Side chains at a nanobody interface

The target, a cytosolic protein from Bacillales: MERMSFLDVKDLLRTFGIFIYTGDAIADCELMEDELKELHQAGLIPDQDLYRFALLTIRKRISDIKQNRRFTR

The starting binder, a nanobody: EVQLLESGGGEVQPGGSLRLSCAASGFTFSEDLMSWYRQAPGKQREWVSTILNSRIKTYAESVKGRFTISRDNAKNTLYLQMSSLRAEDTAVYYCAAIVADDSGESVYLYWGQGTLVTVKP

Here is the predicted structure of the unmutated complex.
């Protein structure tokens, strides 16, 4: 499987009718993580690798945002 | 109305190849999450493969390296290329689609009627 991008995770959530924009990038990622977990628990994402990679991609995005904010202080 | 129609099943010798197709209608099929499942006689339906887009495709461990999922959005068709077939691949193969309703309040899992693949012992 090719590496998932953050856009791929957004596309995954969009296939379920989930569109998240609050104006805060970290808050958006946290909501995306919550929605992804709920879909997985409901059995709508049966592929463990797809779920795992999507979750890790969100977490990496959060880490990247936090690191960028440190550099701009 | 959403409809999924599988085709391409049949009998094949071990080591052989088949290509399954799933024609979709009743929704705009562009970047929807699509999957193949299979059900052998007397067993529960099991997941085989999922495609999100041309780059992100996933497979059950039992079929990795032998099966390839793909789709042609212009034709509204999902494919499963099967090679190096084994007796344990004998099953009814179903395509499935996840479709959210217009409001986003409900998500529906649609199934085709299935196509039989028989790999002779």
């Amino acid at each position: 499987m090719e590496r998932m991008s953050f856009l791929d995770v957004k596309d995954l959530l969009r296939t379920f009718g989930i569109f998240i924009y609050t104006g805060d990038a970290i808050a958006d990622c946290e909501l995306m993580e919550d929605e992804l977990k709920e879909l997985h628990q409901a059995g709508l994402i049966p592929d463990q690798d797809l779920y795992r990679f999507a979750l890790l991609t969100i977490r990496k995005r959060i880490s990247d945002i936090k690191q960028n904010r440190r550099f701009t202080r | 109305e959403v409809q999924l129609l599988e085709s391409g099943g049949g009998e094949v010798q071990p080591g052989g190849s088949l290509r399954l197709s799933c024609a979709a209608s009743g929704f705009t099929f562009s970047e929807d999450l699509m999957s193949w499942y299979r059900q052998a006689p007397g067993k529960q339906r099991e997941w085989v493969s999922t495609i999100l887009n041309s780059r992100i495709k996933t497979y059950a461990e039992s079929v990795k390296g032998r099966f390839t999922i793909s789709r042609d959005n212009a034709k509204n068709t999902l494919y499963l290329q099967m090679s190096s077939l084994r007796a344990e691949d004998t099953a009814v193969y179903y395509c499935a689609a996840i479709v959210a309703d217009d409001s986003g309040e409900s998500v529906y899992l649609y199934w085709g009627q299935g196509t039989l693949v028989t790999v002779k012992p």

The site has a hydrophobic middle, formed by target L12, T15 and F16 on a helix and P46 on a loop. Acidic target residues border it: D8, near the N-terminal residues M1 to M4, and D47 and D49, just past P46.

All structures and binding outcomes here come from computation, and none from measurement. Each step alters the template, meaning the best design so far. Changes are always in the binder, whose residues are numbered sequentially rather than by an antibody scheme.

Step 1. Problem: I56 in CDR2 rests against target M1, E2, M4 and D8. Would dropping I56F from the panel mean missing a better binder? Solution: No, predicted binding declines. No reliable pose emerges, perhaps because the ring is too bulky for this spot.

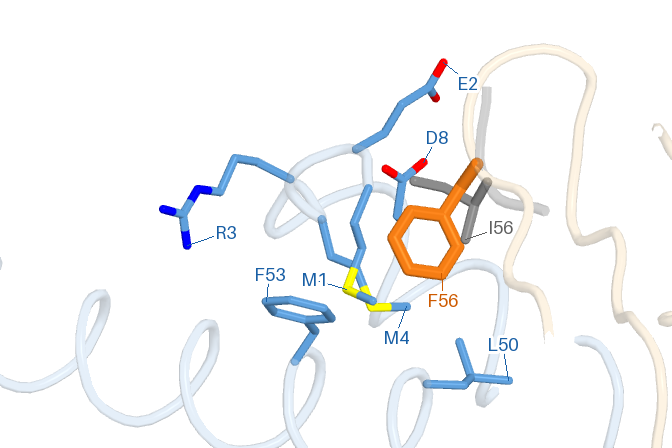
I56F near target M1, E2, M4 and D8, with the old side chain gray, the new one orange and target residues blue. Only one of the repeated predictions is pictured each time, with dashes for its possible hydrogen bonds; the text goes by what most predictions agree on, which may be fewer bonds.

Step 2. Problem: I98 in CDR3 leans on target F16. Does the nanobody bind better with I98L? Solution: No, it is predicted to bind worse. Its placement is uncertain. Both residues are similarly hydrophobic, so the position of the branch may matter.

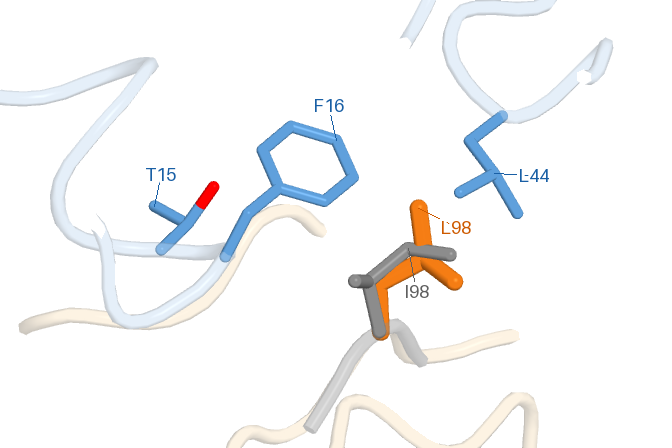
I98L beside target T15, F16 and L44.

Step 3. Problem: K57 in CDR2 only grazes target M1. If we introduce K57G, does binding go down? Solution: Yes, computed binding drops. The model settles on no clear pose. So faint a contact hardly explains this, though glycine may loosen the backbone between I56 and T58.

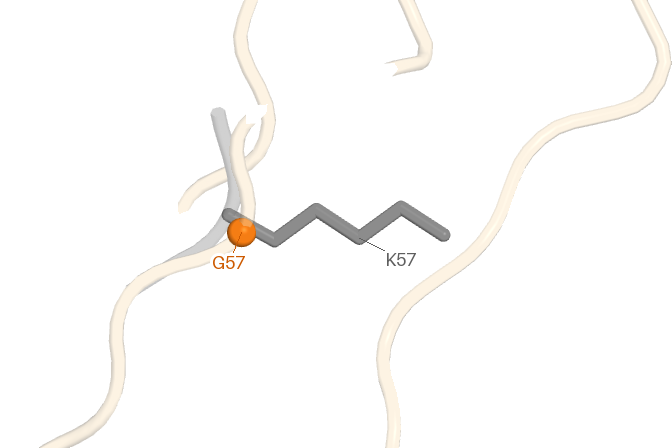
K57G, with no target residue near enough to draw.

Step 4. Problem: V99 in CDR3 has no steady contact with the target. Would leaving out V99T cost us a better binder? Solution: No, predicted binding is about the same, and the template stays. The threonine brushes target T15, and binder E31 loses its salt bridge to target R14, which suggests that bridge matters little.

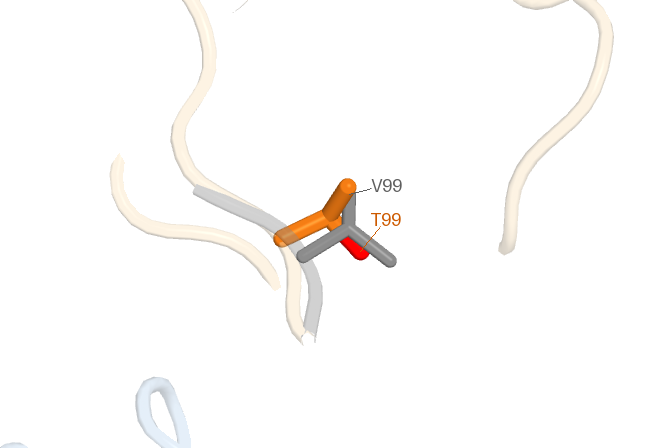
V99T, with no target residue in drawing range.

Step 5. Problem: E31 in CDR1 pairs with target R14, while K57 grazes target M1. Is binding better with E31N and K57D? Solution: No, it is modelled as worse. No dependable pose results. Since step 4 tolerates losing the bridge, suspicion falls on the charge reversal at 57, but neither change is isolated.

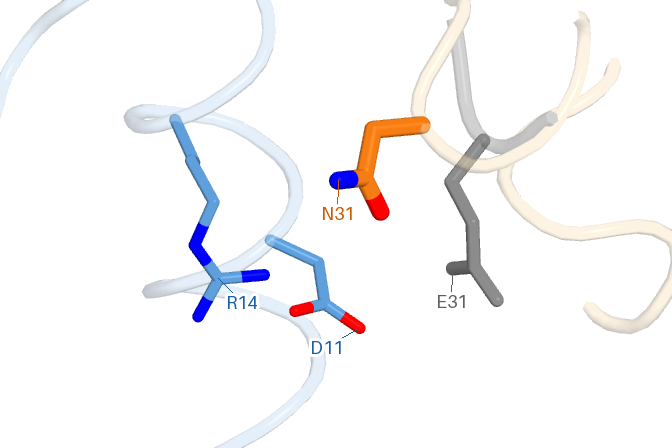
E31N near target D11 and R14.

Step 6. Problem: I56 lies along the target's N-terminal stretch, and I98 meets target F16. Does binding fall with I56M and I98T? Solution: Yes, predicted binding falls. The contacts cannot be read with confidence. Flexible methionine, polar threonine or both may weaken hydrophobic packing.

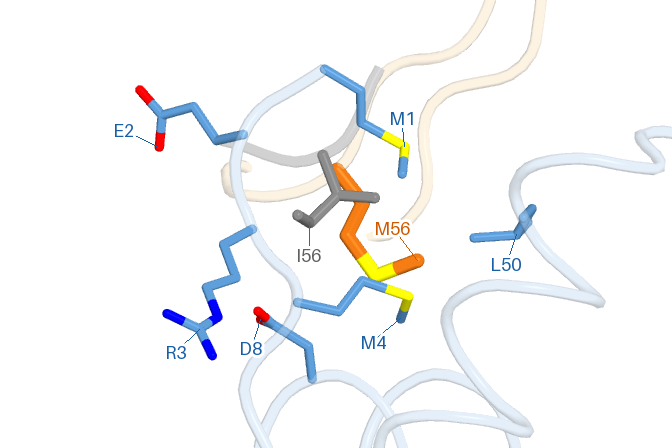
I56M overlaid on the template's pose, near target M1, E2, M4 and D8.

Step 7. Problem: In CDR1, D32 skims target T15, and L33 covers target L12, T15 and F16. Would we miss a better binder by discarding D32P with L33K? Solution: No, expected binding declines. The pose is unresolved. Lysine would put a charge on a hydrophobic patch, and proline may distort the loop.

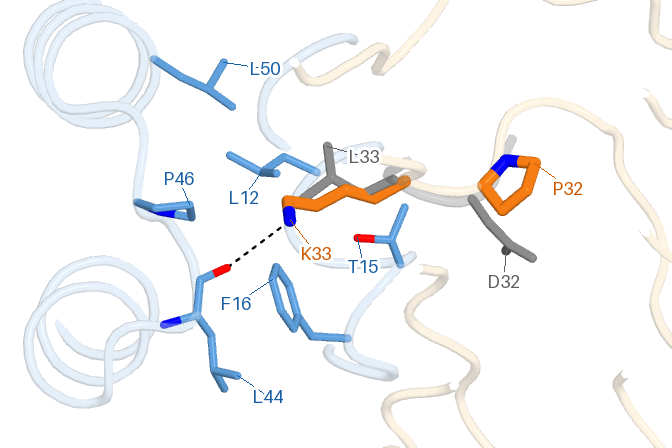
D32P and L33K by target L12, T15 and F16.

Step 8. Problem: L33 covers that same helical patch. Does L33G alone improve binding? Solution: No, the prediction is worse. No convincing pose appears, plausibly because glycine leaves no side chain to bury against the helix.

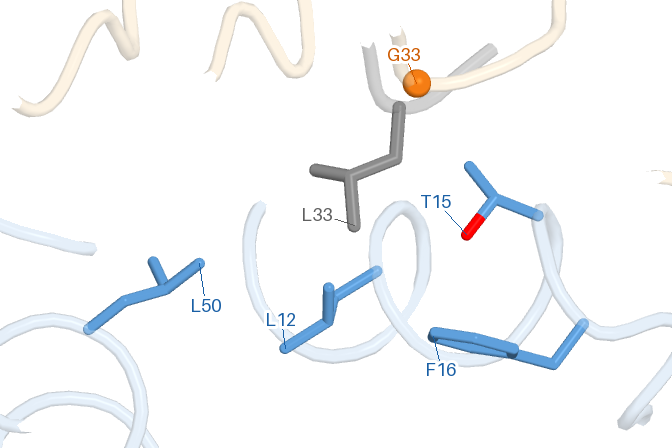
L33G opposite target L12, T15 and F16.

Step 9. Problem: R55 in CDR2 touches target E2 and forms a salt bridge with D8, while I98 meets target F16. Do R55T and I98F lower binding? Solution: Yes, modelled binding drops. With no trustworthy pose, lost charge pairing and crowding beside F16 both remain possible causes.

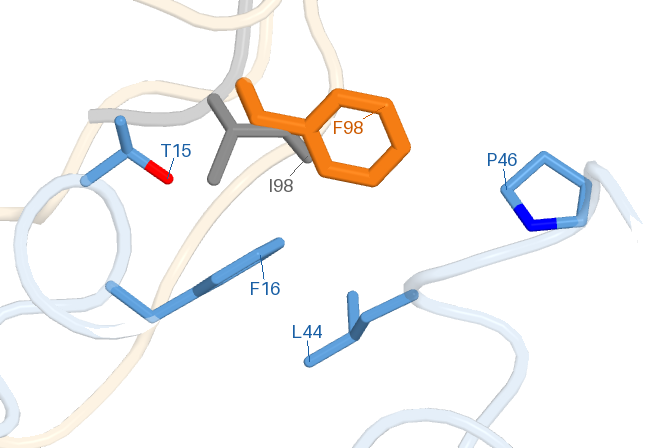
I98F near target T15, F16, L44 and P46.

Step 10. Problem: T58 in CDR2 touches target M1 and hydrogen-bonds to D47, and I98 leans on target F16. Would dropping T58N with I98V mean missing a better binder? Solution: Yes, the pair is predicted to bind better, and both enter the template. N58 keeps those contacts and adds a hydrogen bond to target D49, while V98 still meets F16. Binder T50 now rests on target D47, although the salt bridges from binder E31 and K64 to target R14 and D49 disappear. The longer amide may suit the two aspartates, but the credit cannot be divided between the changes.

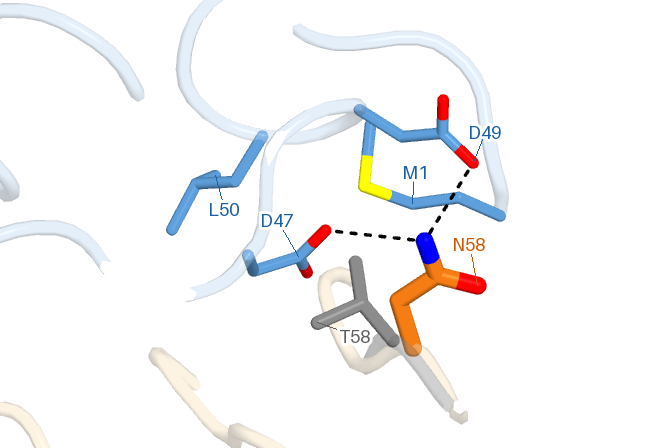
T58N beside target M1, D47 and D49.

Step 11. Problem: S35 in CDR1 scarcely reaches target P46. Does the nanobody bind better with S35Y? Solution: Yes, far better by prediction, and Y35 joins the template. It lies against P46 and hydrogen-bonds to the backbone of target L44. Binder T50 gains a hydrogen bond to target D47, and binder L33 and V98 gain contact with target T15. Tyrosine probably fills a gap, its ring covering the proline while its hydroxyl reaches the backbone.

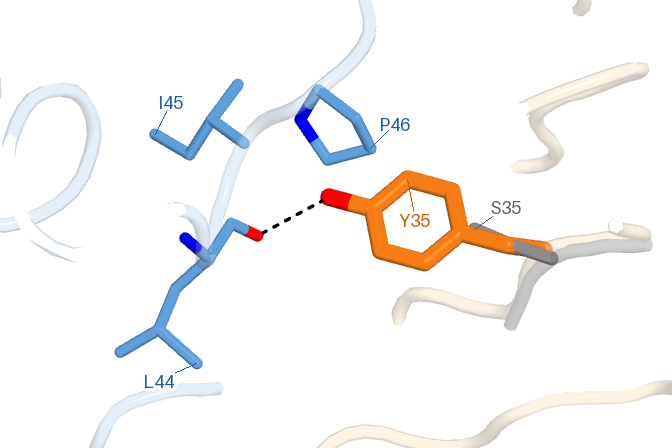
S35Y beside target L44, I45 and P46.

Step 12. Problem: D32 only skims target T15. If we introduce D32Y, does binding go down? Solution: Yes, predicted binding drops sharply. Y32 also just skims T15. Binder I56 loses target E2 as binder R55 picks it up, and binder V98 loses T15. These small shifts do not explain so large a fall.

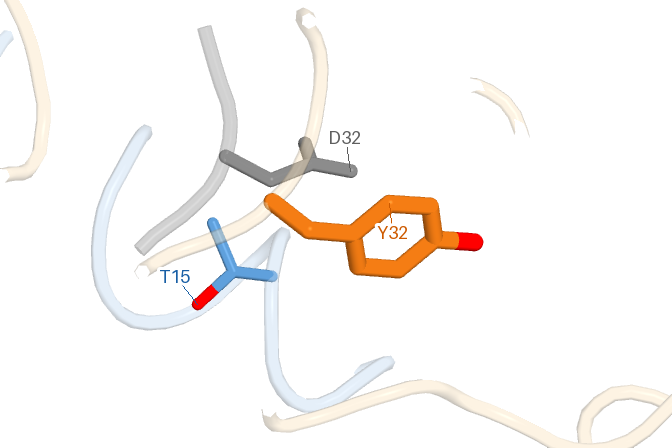
D32Y near target T15.

Step 13. Problem: Take D32 again, with its faint touch on target T15. Would skipping D32S cost us a better binder? Solution: Yes, computed binding improves, and S32 enters the template. Serine touches T15 just as lightly, and binder V98 loses its contact there, so the contacts offer no explanation. A small, uncharged polar residue may simply suit the loop.

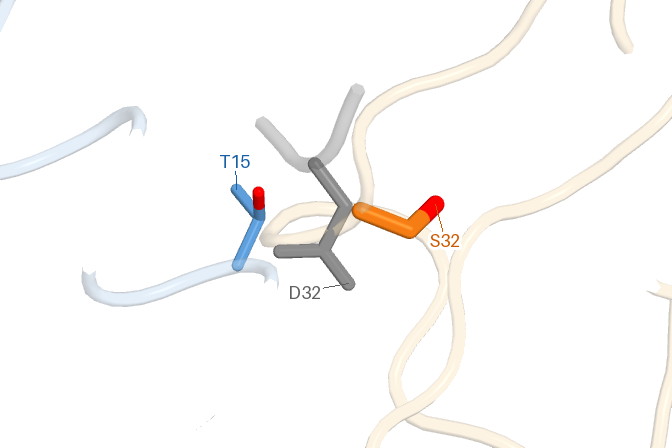
D32S near target T15.

Step 14. Problem: Y35 holds target L44 and P46, and T50 in CDR2 hydrogen-bonds to target D47. Is binding better with Y35I and T50K? Solution: No, it is predicted to be far worse. No firm pose is found. Isoleucine cannot supply tyrosine's hydrogen bond, and lysine may be too long to fit despite the nearby acid.

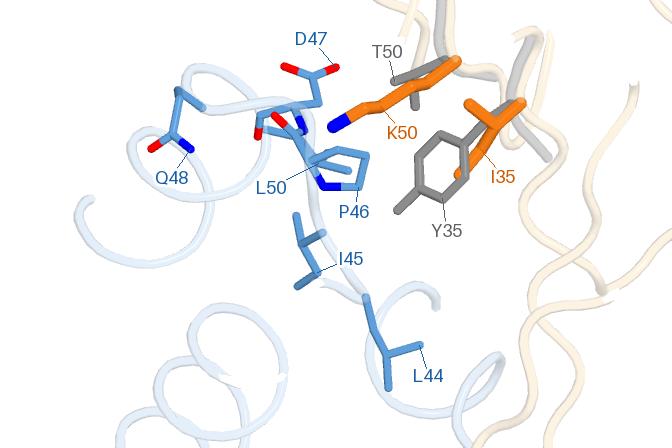
Y35I and T50K overlaid on the template's pose, near target L44, P46 and D47.

Step 15. Problem: L33 covers target L12, T15 and F16, while K57 grazes target M1. Does binding fall with L33N and K57S? Solution: Yes, modelled binding falls steeply. The placement is again uncertain. A polar amide likely suits the hydrophobic patch poorly, though losing K57 may contribute.

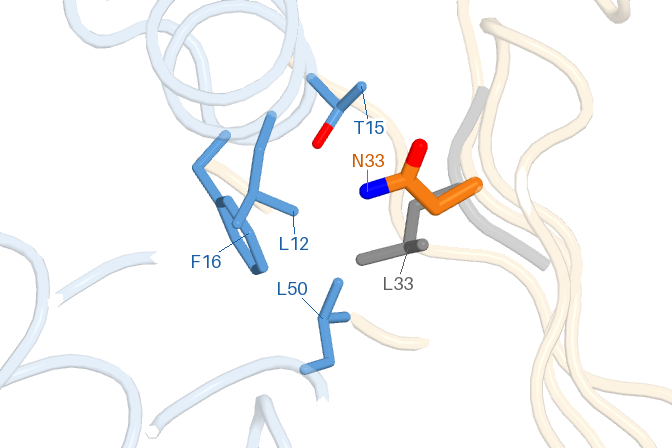
L33N overlaid on the template's pose, by target L12, T15 and F16.

Step 16. Problem: Y35 holds target L44 and P46, and N58 touches target M1 and bonds to D47 and D49. Would omitting Y35R with N58M mean missing a better binder? Solution: No, expected binding declines greatly. R35 keeps both contacts and adds a salt bridge to D47. M58 spreads over target M1, D47, D49, L50 and F53 but makes no hydrogen bonds. Binder Y37 and I56 lose target P46 and E2, respectively. Added contacts need not help: covering carboxylates with a nonpolar side chain may be costly, as may losing the ring.

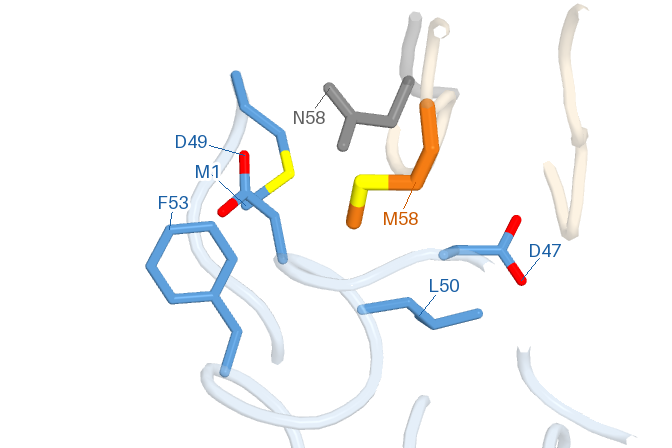
N58M among target M1, D47, D49, L50 and F53.

Step 17. Problem: N53 in CDR2 hydrogen-bonds to target D8, and K57 grazes target M1. Do N53G and K57E improve binding? Solution: No, the prediction is worse. G53 has no stable contact, E57 still grazes M1, and binder L33 and I56 lose target L12 and E2, respectively. The missing bond could be responsible, as could extra negative charge near an acidic surface.

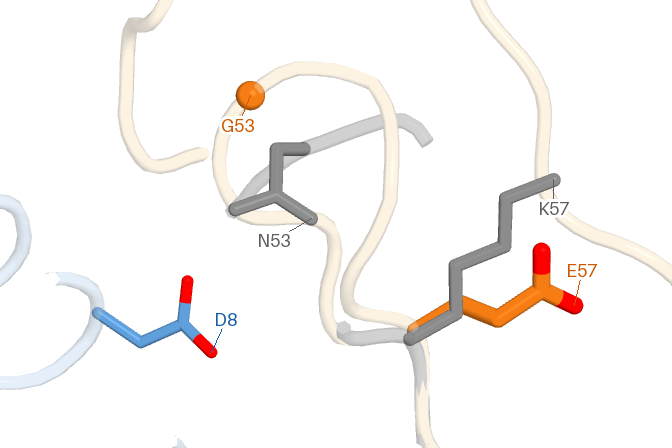
N53G and K57E with target D8.

Step 18. Problem: R55 forms a salt bridge with target D8. If we introduce R55Y, does binding go down? Solution: Yes, computed binding drops. Tyrosine rests on D8 and hydrogen-bonds to it, while binder I56 loses target E2. A neutral hydrogen bond apparently does not replace the charge pair.

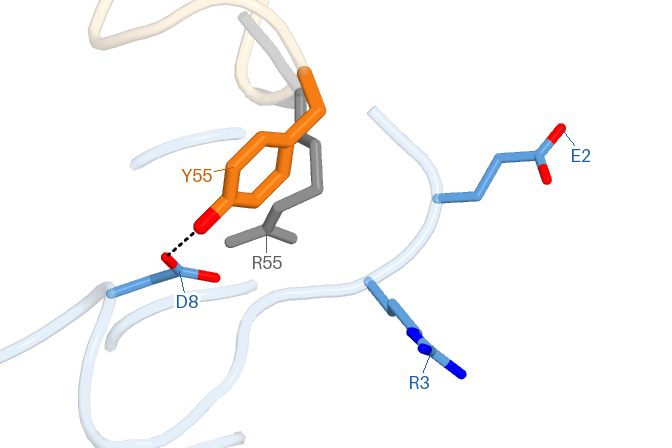
R55Y near target E2, R3 and D8.

Step 19. Problem: Y35 covers target P46 and bonds to the L44 backbone. Would dropping Y35S mean missing a better binder? Solution: No, predicted binding is far weaker. Serine makes no lasting contact, binder T50 lets go of target D47, and target E2 passes from binder I56 to R55. This mirrors step 11 and suggests that tyrosine also steadies neighbouring contacts.

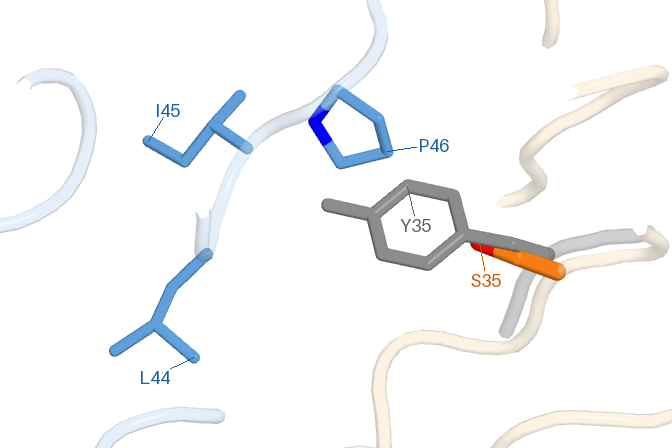
Y35S beside target L44, I45 and P46.

The best design of the series carries D32S, S35Y, T58N and I98V. It has a confidently modelled interface and is predicted to bind far better than the start.

Its sequence: EVQLLESGGGEVQPGGSLRLSCAASGFTFSESLMYWYRQAPGKQREWVSTILNSRIKNYAESVKGRFTISRDNAKNTLYLQMSSLRAEDTAVYYCAAVVADDSGESVYLYWGQGTLVTVKP

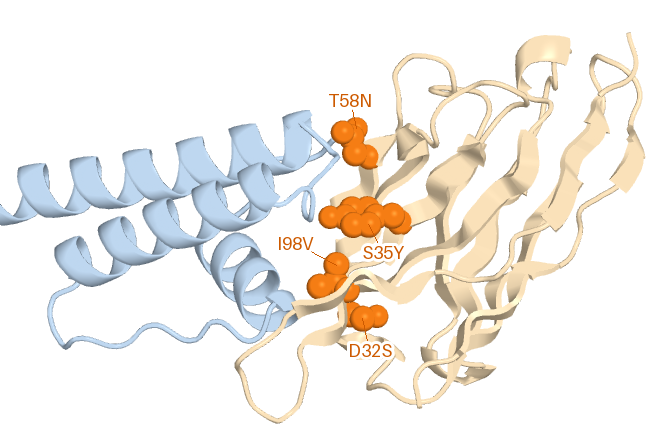
The whole final complex, with the target pale blue, the binder pale orange and side chains that differ from the start as orange spheres.

So what does this target want from a binder? Most clearly, the predictions favor tyrosine at binder position 35, reaching the target's L44 backbone and sharing P46 with framework Y37 and W47. Over target L12, T15 and F16 they favor modest hydrophobic side chains: binder L33, supported by L52, V98, A100 and V107. Binder I56 plays a similar part along the target's N-terminal stretch.

At the acidic edges they favor hydrogen-bond donors and a positive charge, with binder N53 and R55 on target D8, binder T50 on target D47, and binder N58 on both D47 and D49. They also favor serine at 32 and lysine at 57, though neither makes much contact.

The predictions argue against aromatic rings at 32, 55 and 56, glycine at 33 or 57, leucine at 98 and giving up Y35. With less certainty, because the evidence comes from paired changes, they also disfavor polar residues at 33, lysine at 50, acids at 57 and methionine at 58.